# Mutational analysis of a nanobody designed against a hemerythrin-like protein

The target was a hemerythrin-like domain-containing protein from *Agromyces*.

Target sequence: MTERLPSTGAPAAPDAPATPCRSDEVVLIHLVFRRLFGDAPGLVRDVAPGDVDRAAFLARHLLGLTEMLHTHHRAEDAFFWDRMAERAPACGLHVTAMRRQHEALSDELDVVDALVDDWKAEADVIAAEHLAVALDQVDRALAVHLDDEERDAFPVLDEVLSEVEWDEISAEVGRERPALPLFLLVGLIMDSLPESERDAWIARELPWPMRAAYRLVGRRSYERQLQRLRPAASSPKGSRPLA

Starting nanobody, numbered sequentially along the chain: QVQLQESGGGLVQAGGSLRLSCAASGRISDIRYMGWYRQAPGKEREFVATILVSGYSVYADSVKGRFTISRDNAKNTVYLQMNSLKPEDTAVYYCAARNRFSLFVGFGSPYGFHYWGQGTQVTVSS

Here is the predicted structure of the unmutated complex.
Amino acid sequence: MTERLPSTGAPAAPDAPATPCRSDEVVLIHLVFRRLFGDAPGLVRDVAPGDVDRAAFLARHLLGLTEMLHTHHRAEDAFFWDRMAERAPACGLHVTAMRRQHEALSDELDVVDALVDDWKAEADVIAAEHLAVALDQVDRALAVHLDDEERDAFPVLDEVLSEVEWDEISAEVGRERPALPLFLLVGLIMDSLPESERDAWIARELPWPMRAAYRLVGRRSYERQLQRLRPAASSPKGSRPLA
Amino acid sequence: QVQLQESGGGLVQAGGSLRLSCAASGRISDIRYMGWYRQAPGKEREFVATILVSGYSVYADSVKGRFTISRDNAKNTVYLQMNSLKPEDTAVYYCAARNRFSLFVGFGSPYGFHYWGQGTQVTVSS
Repeated sequence: MTERLPSTGAPAAPDAPATPCRSDEVVLIHLVFRRLFGDAPGLVRDVAPGDVDRAAFLARHLLGLTEMLHTHHRAEDAFFWDRMAERAPACGLHVTAMRRQHEALSDELDVVDALVDDWKAEADVIAAEHLAVALDQVDRALAVHLDDEERDAFPVLDEVLSEVEWDEISAEVGRERPALPLFLLVGLIMDSLPESERDAWIARELPWPMRAAYRLVGRRSYERQLQRLRPAASSPKGSRPLA
Repeated sequence: QVQLQESGGGLVQAGGSLRLSCAASGRISDIRYMGWYRQAPGKEREFVATILVSGYSVYADSVKGRFTISRDNAKNTVYLQMNSLKPEDTAVYYCAARNRFSLFVGFGSPYGFHYWGQGTQVTVSS
């Protein structure tokens, strides 16, 4: 008979590859936000007073970062929460909490955007501190929000959304380019992945010519932009490393 | 191992219509998304429309309401019906395909697709 390994109803063996949850793709985006918002207050505080060229660079970065987070949360509000509330009504309090946290963060991001505009013209030290304090608040609120979302919402979303629906949401979200440079985002995700997973991830995300471009030019561009974001002298001693 | 062949381009007067076709062959099971990009001379390649195997479709704002993407899954062929054409629609139109997207790399980026056709010229005269 043509019997292969029996399908006796046993679960996958412990050493068999597991199919990743679709929400894991969103967690990768969350890692980028955690890193960039976590670094942002110190970057602003480290700008020398009157260094308008540095302030202009960081202003463009920060406005792209806040726009990316706005877009990310608008997509979750548009595509995740109503389905979750309808299909898993016992989780309705989590949905309410997520929408509320998004509204609060949206307000805080609008404050950040206004303070960036105030600061960038003259790189004034008082304006820089007001902006850094607002960024500290966003960073703290975002950390709580992303932890709650990943703990309370994403496992439910993986159960109630079909693969077809994940693809449709991805198509809608993907209509527009990200507000930050592609190779910055690719580099941040690659650095966040275990080394053993990096080649498989980039092969799924980028076609071969773009993978080659990343390795030859884009990686250097990423590293140079990361150095511009984090000059070696600006890193606070004792910062907790990310895992 | 996916090949894409476009056809249907040409010259048309403003206000006219064209229908583009793109036939996929090879490892069809690797494809969840098929769609169209376009590139005018001296400009970046820009997203036009995409369609999933399910028939769900997404459009760039600049073409919404004028262009319709459709697919025939039995023929592994995608169509772009372009109505009410404007001179601004003049470009080389590229068929593109990939497996699934992450929420990270979107259609607005030309880096999002693994397979590309050779392109077909659309010229809209005023």

All structures and binding changes were predicted by computation, and none was confirmed by measurement.

## 1. Tyrosine 33 to phenylalanine

Applied to the starting binder, tyrosine 33 to phenylalanine in CDR1 was predicted to be neutral for binding. The ring still lay against target Asp167 and Ala171, but the hydrogen bond to the Asp167 backbone disappeared, as did one between binder Ser54 and target Glu168. Ring packing therefore seemed to matter more than the hydroxyl. The starting design remained the running best.

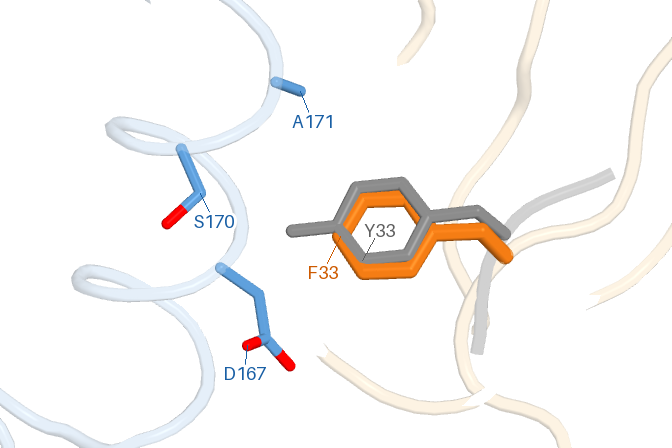
Tyrosine 33 to phenylalanine, with the old side chain in gray, the new one in orange and target Asp167, Ser170 and Ala171 in blue. The close-ups each come from a single predicted structure, whose polar contacts are dashed; the description keeps to bonds found in a majority of the models.

## 2. Serine 102 to proline

With serine 102 to proline in CDR3, predicted binding came out weaker than for the running best. Serine had rested against target Glu25 and hydrogen-bonded to Glu205, whereas proline, which has no hydrogen-bond donor, only grazed Glu205. New contacts from neighbouring binder Leu103 apparently did not compensate.

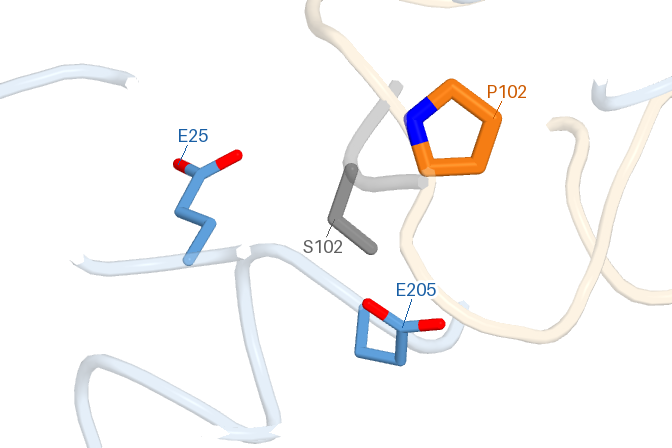
Serine 102 to proline beside target Glu25 and Glu205.

## 3. Tyrosine 56 to asparagine

When tyrosine 56 to asparagine was applied in CDR2, binding was expected to weaken greatly. Tyrosine had lain against target Glu168 and hydrogen-bonded to Glu172, one helical turn away. Asparagine was probably too short to do both, although the variant could not be placed reliably on the target.

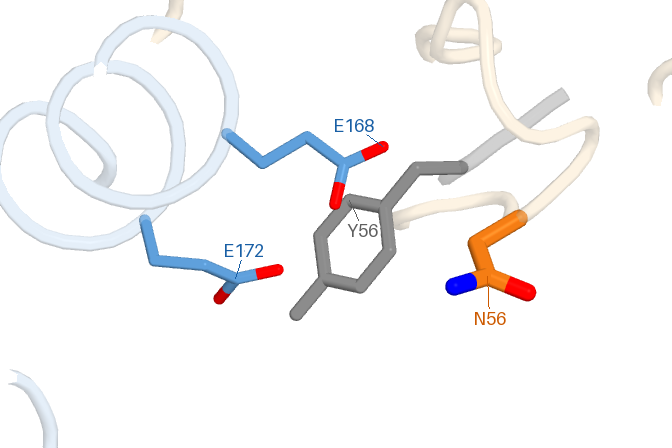
Tyrosine 56 to asparagine near target Glu168 and Glu172.

## 4. Serine 54 to valine and leucine 103 to glutamate

The computed outcome of serine 54 to valine in CDR2 with leucine 103 to glutamate in CDR3 was a large loss of binding. No reliable complex emerged. Valine could not reproduce serine's hydrogen bond to target Glu168, and glutamate would have brought a charge into the largely nonpolar patch of target Val26, Ile169, Ser170 and Val173. Either mutation could have been responsible.

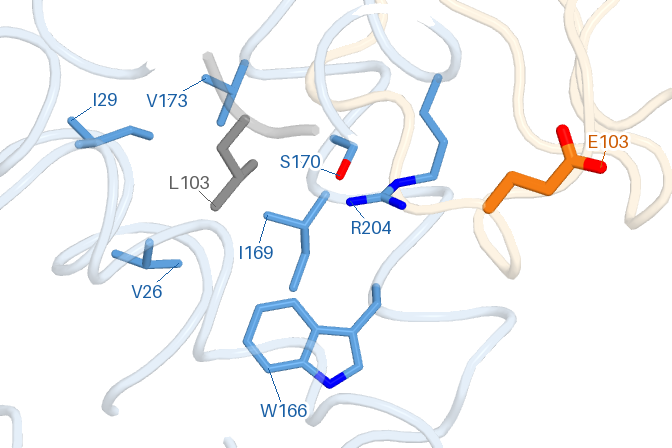
Leucine 103 to glutamate, with the variant overlaid on the earlier design's pose, among target residues including Val26, Ile169, Ser170 and Val173.

## 5. Tyrosine 56 to serine

Following tyrosine 56 to serine, the nanobody was predicted to bind far more weakly, and its placement was uncertain. Serine retained a hydroxyl but lacked the ring that had covered target Glu168 and carried that group out to Glu172, suggesting that a hydroxyl alone was insufficient.

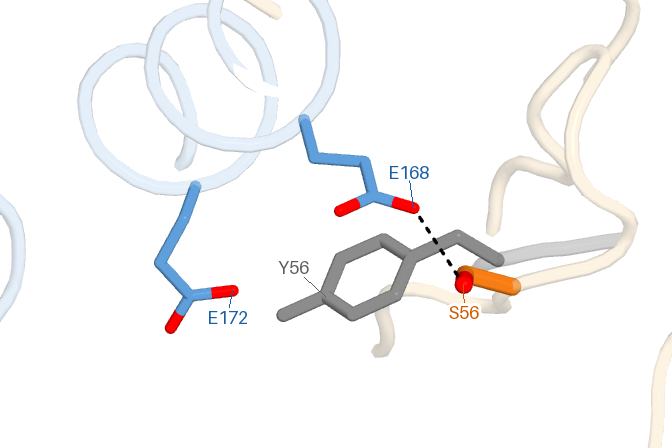
Tyrosine 56 to serine near target Glu168 and Glu172.

## 6. Phenylalanine 107 to histidine

Applied to CDR3, phenylalanine 107 to histidine was predicted to be detrimental to binding. Histidine preserved the contacts with target Ala171 and Gly174, added a hydrogen bond to the Ala171 backbone and reached Arg175, while binder Leu103 lost contact with target Ile169. These changes did not readily explain the result, though partly burying a more polar ring may have carried a cost.

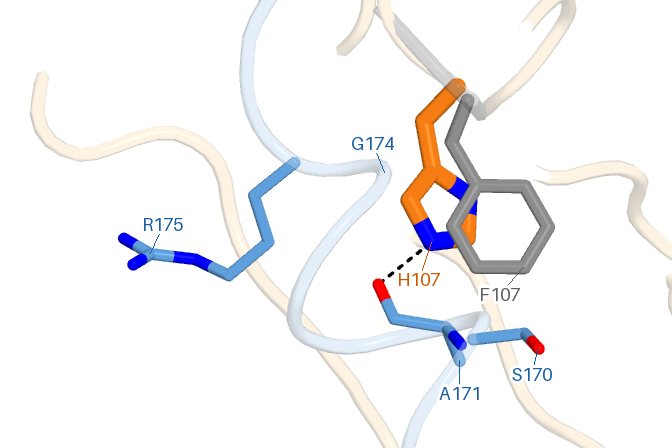
Phenylalanine 107 to histidine beside target Ser170, Ala171, Gly174 and Arg175.

## 7. Phenylalanine 107 to valine and histidine 114 to glutamate

With phenylalanine 107 to valine and histidine 114 to glutamate, both in CDR3, modelled binding came out far stronger than for the running best. Valine kept the packing against target Ala171 and the main-chain hydrogen bond with Gly174. Glutamate stayed against target Pro207 but gave up histidine's bond to the Ala203 backbone, which binder Arg100 took over, leaving target Arg22 and approaching Arg211.

The compact valine may have let the loop settle differently, and glutamate may have suited the arginine-rich surroundings. Neither contribution was isolated, and both mutations were carried forward in the new running best.

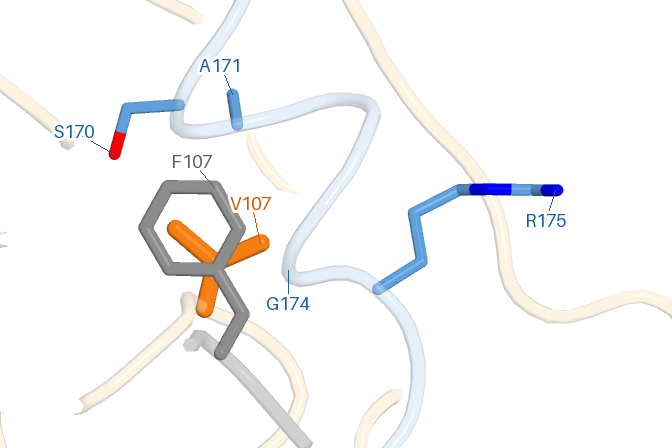
Phenylalanine 107 to valine beside target Ser170, Ala171, Gly174 and Arg175.

## 8. Arginine 32 to tryptophan and tyrosine 56 to threonine

When arginine 32 to tryptophan in CDR1 was combined with tyrosine 56 to threonine, binding was expected to weaken sharply. Arginine had formed salt bridges with target Glu163 and Asp167, and tyrosine had engaged Glu168 and Glu172. The binder shifted, and neither replacement held a consistent contact. The pair thus appeared to remove two anchors from the same acidic helix.

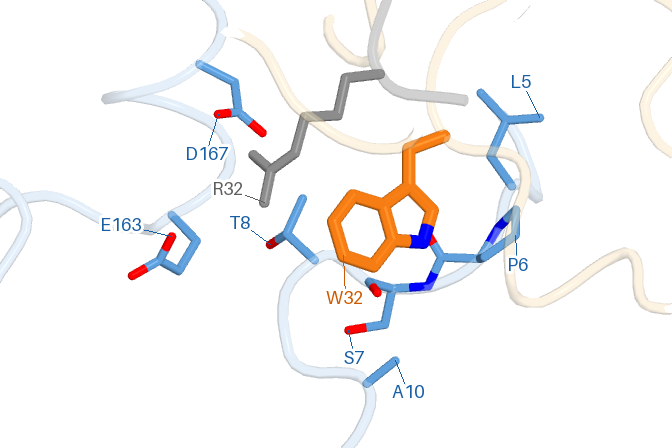
Arginine 32 to tryptophan with target Glu163, Asp167 and several N-terminal residues.

## 9. Tyrosine 56 to leucine and tyrosine 115 to proline

The predicted outcome of tyrosine 56 to leucine with tyrosine 115 to proline was a large loss of binding, with no dependable model of the complex. Leucine offered nonpolar bulk but no hydrogen bond to target Glu172. Binder Tyr115 had made no lasting target contact, but proline there could have distorted the base of CDR3. The two effects could not be separated.

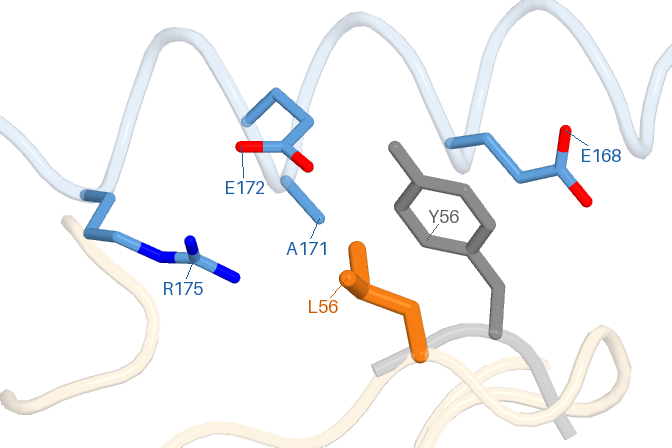
Tyrosine 56 to leucine near target Glu168, Ala171, Glu172 and Arg175.

## 10. Glycine 108 to glutamine and tyrosine 111 to phenylalanine

Following glycine 108 to glutamine and tyrosine 111 to phenylalanine in CDR3, the nanobody was predicted to bind much more weakly. Glutamine exchanged glycine's main-chain hydrogen bond with target Gly174 for contacts with Arg175, while phenylalanine stayed against Met210. In the binder framework, Glu44 lost its salt bridge to target Arg177, and Phe47 left target Arg175. These losses may have contributed, but could not be assigned to one mutation.

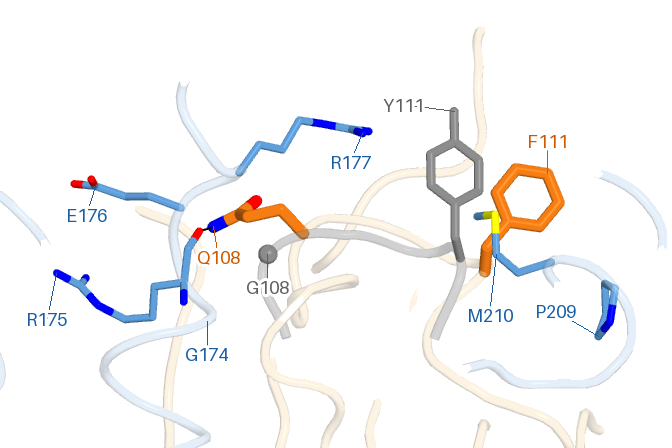
Glycine 108 to glutamine and tyrosine 111 to phenylalanine, with target Gly174 through Arg177, Pro209 and Met210.

## 11. Asparagine 99 to lysine and glycine 108 to tyrosine

Applied together in CDR3, asparagine 99 to lysine and glycine 108 to tyrosine were predicted to be neutral for binding. Position 99 had no stable target contact in either form. Tyrosine retained the main-chain bond to target Gly174 and extended across Glu176, Arg177 and Pro178. However, the binder shifted and lost the same two framework contacts, perhaps cancelling the added packing. Neither mutation was kept.

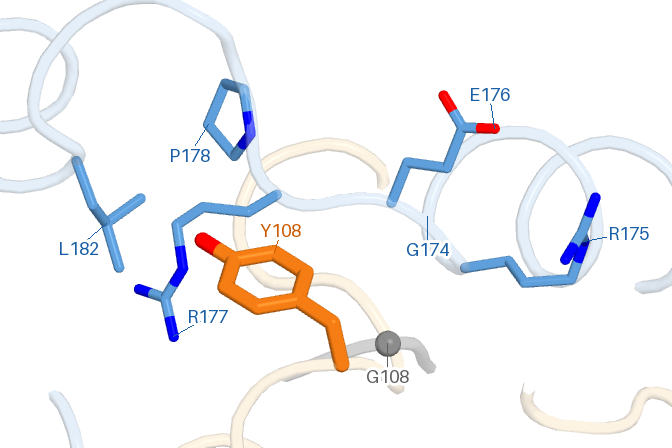
Glycine 108 to tyrosine with target Gly174 through Pro178 and Leu182.

## 12. Glycine 106 to tyrosine

With glycine 106 to tyrosine in CDR3, computed binding came out far weaker than for the running best. Glycine had only brushed target Gly174, whereas tyrosine lay along Arg175 through Pro178. The binder moved, its Arg32 losing the salt bridge to target Glu163 and its Tyr33 the hydrogen bond to target Asp167. Making room for the ring seemed to come at the expense of CDR1.

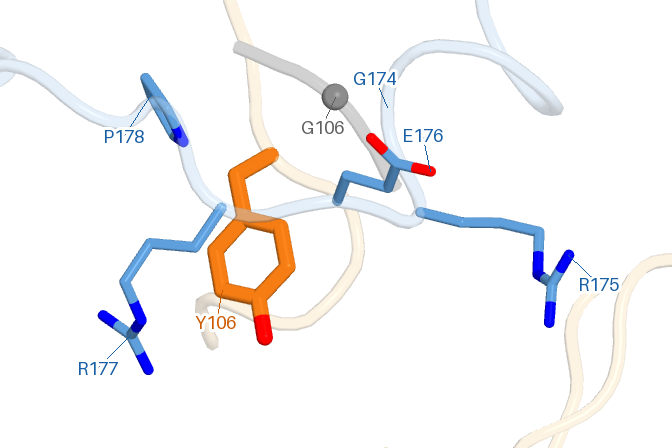
Glycine 106 to tyrosine beside target Gly174 through Pro178.

## 13. Serine 102 to lysine and glycine 108 to lysine

When serine 102 to lysine and glycine 108 to lysine were applied, binding was expected to weaken greatly. Binder Lys102 reached the target Arg204 backbone and lay against Glu205, but serine's hydrogen bonds to Ser170 and Glu205 were gone. Binder Lys108 lost the bond to target Gly174, and the nanobody shifted. Long charged side chains appeared to be poor substitutes for these close-range bonds, though their individual costs were unresolved.

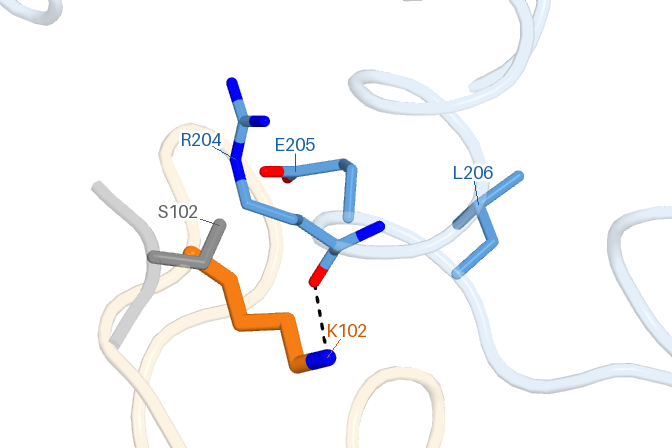
Serine 102 to lysine near target Arg204, Glu205 and Leu206.

## 14. Phenylalanine 104 to isoleucine

The modelled outcome of phenylalanine 104 to isoleucine in CDR3 was a gain in binding. Isoleucine remained against target Ile29 and Ile189, gave up Leu28 and Trp201, and reached Glu25. Binder Arg32 also lost its salt bridge to target Glu163, so the contacts alone did not account for the gain. A smaller, branched side chain may have fitted better between the helices. This variant became the running best.

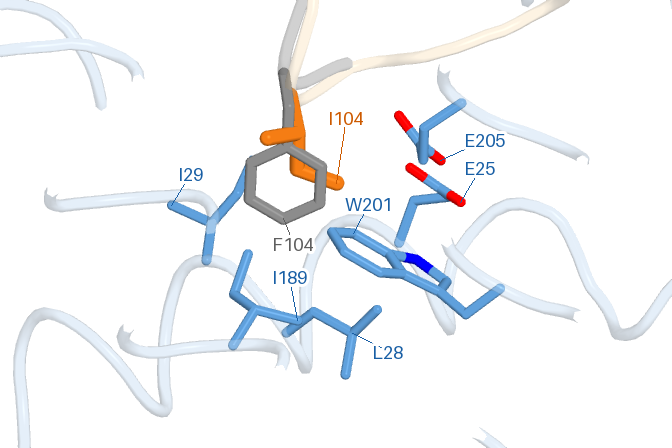
Phenylalanine 104 to isoleucine among target Glu25, Leu28, Ile29, Ile189, Trp201 and Glu205.

## 15. Tyrosine 111 to arginine

Following tyrosine 111 to arginine, the nanobody was predicted to bind more weakly. Tyrosine had covered target Leu182, Phe183 and Met210, of which arginine retained only Met210. This hydrophobic patch probably suited an aromatic ring better than a flexible, charged chain.

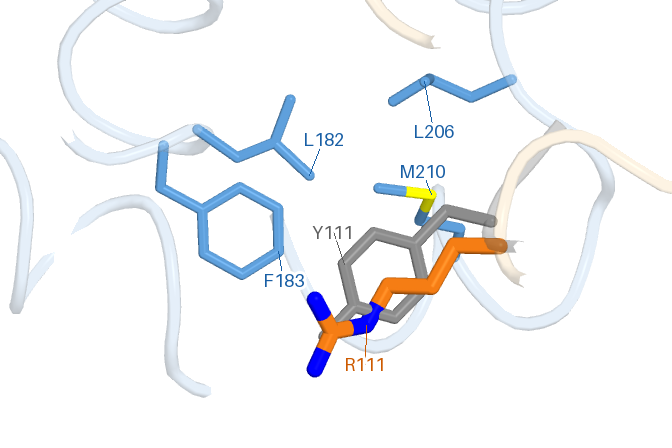
Tyrosine 111 to arginine with target Leu182, Phe183, Leu206 and Met210.

## 16. Serine 102 to leucine

Applied to the running best, serine 102 to leucine was predicted to be detrimental to binding. The hydrogen bonds to target Ser170 and Glu205 gave way to a glancing contact with Glu205, and binder Tyr111 lost contact with target Leu182. As with proline and lysine, the result suggested a site suited to a small hydrogen-bonding residue.

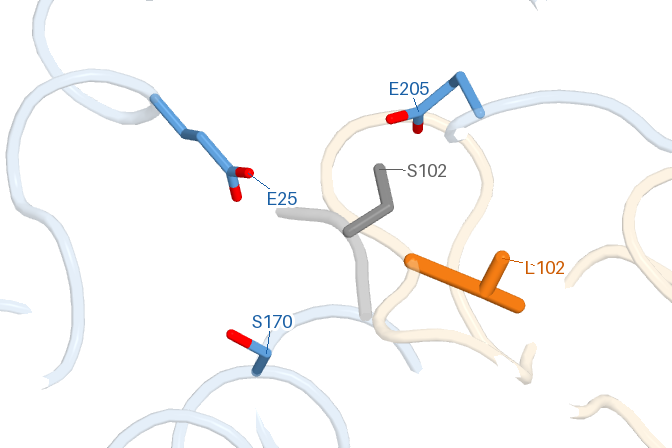
Serine 102 to leucine near target Glu25, Ser170 and Glu205.

## 17. Glycine 106 to tyrosine in the Ile104 background

With glycine 106 to tyrosine, now alongside binder Ile104, predicted binding came out far weaker than for the running best. Where glycine had skimmed target Gly174, tyrosine contacted Arg175 through Arg177. The binder again shifted, separating its Ile104 from target Ile189 and its Val105 from target Leu206. The added loop contacts apparently did not repay this lost hydrophobic packing.

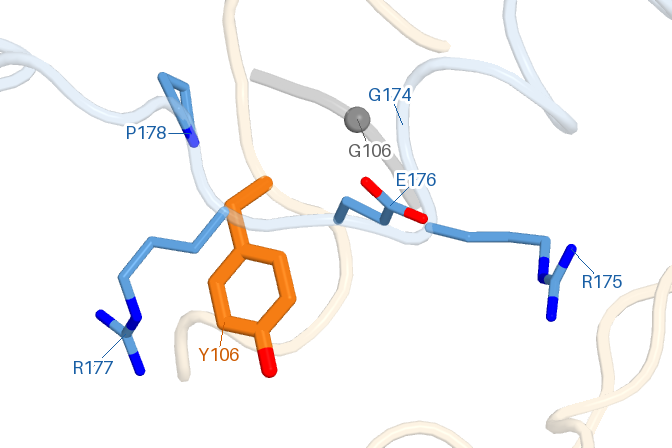
Glycine 106 to tyrosine, with the old binder overlaid on the new pose, beside target Gly174 through Pro178.

## The final design and the target's preferences

The best design overall was variant 14, carrying phenylalanine 104 to isoleucine, phenylalanine 107 to valine and histidine 114 to glutamate. It was predicted to bind far better than the starting nanobody, with a confidently modelled interface.

Final sequence: QVQLQESGGGLVQAGGSLRLSCAASGRISDIRYMGWYRQAPGKEREFVATILVSGYSVYADSVKGRFTISRDNAKNTVYLQMNSLKPEDTAVYYCAARNRFSLIVGVGSPYGFEYWGQGTQVTVSS

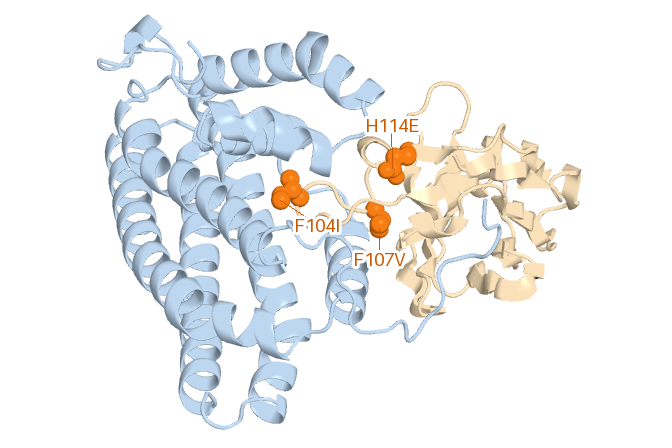
The final complex, with the target in pale blue, the binder in pale orange and the side chains that differ from the start as orange spheres.

Along the target's acidic helix, the predictions favored keeping binder Arg32 opposite target Asp167, an aromatic ring at position 33, and especially Tyr56, which spanned target Glu168 and Glu172. In the binder's CDR3, they favored aliphatic Leu103 and Ile104, the small hydrogen-bonding Ser102, Tyr111 on the hydrophobic patch, and Val107 paired with Glu114. Glycine suited position 106, while position 108 tolerated tyrosine in a variant that preserved the main-chain bond to target Gly174.

The predictions disfavored shortening binder Tyr56, replacing Ser102, introducing charge against nonpolar patches, and adding bulk at position 106, where new contacts came with displacement of the rest of the interface.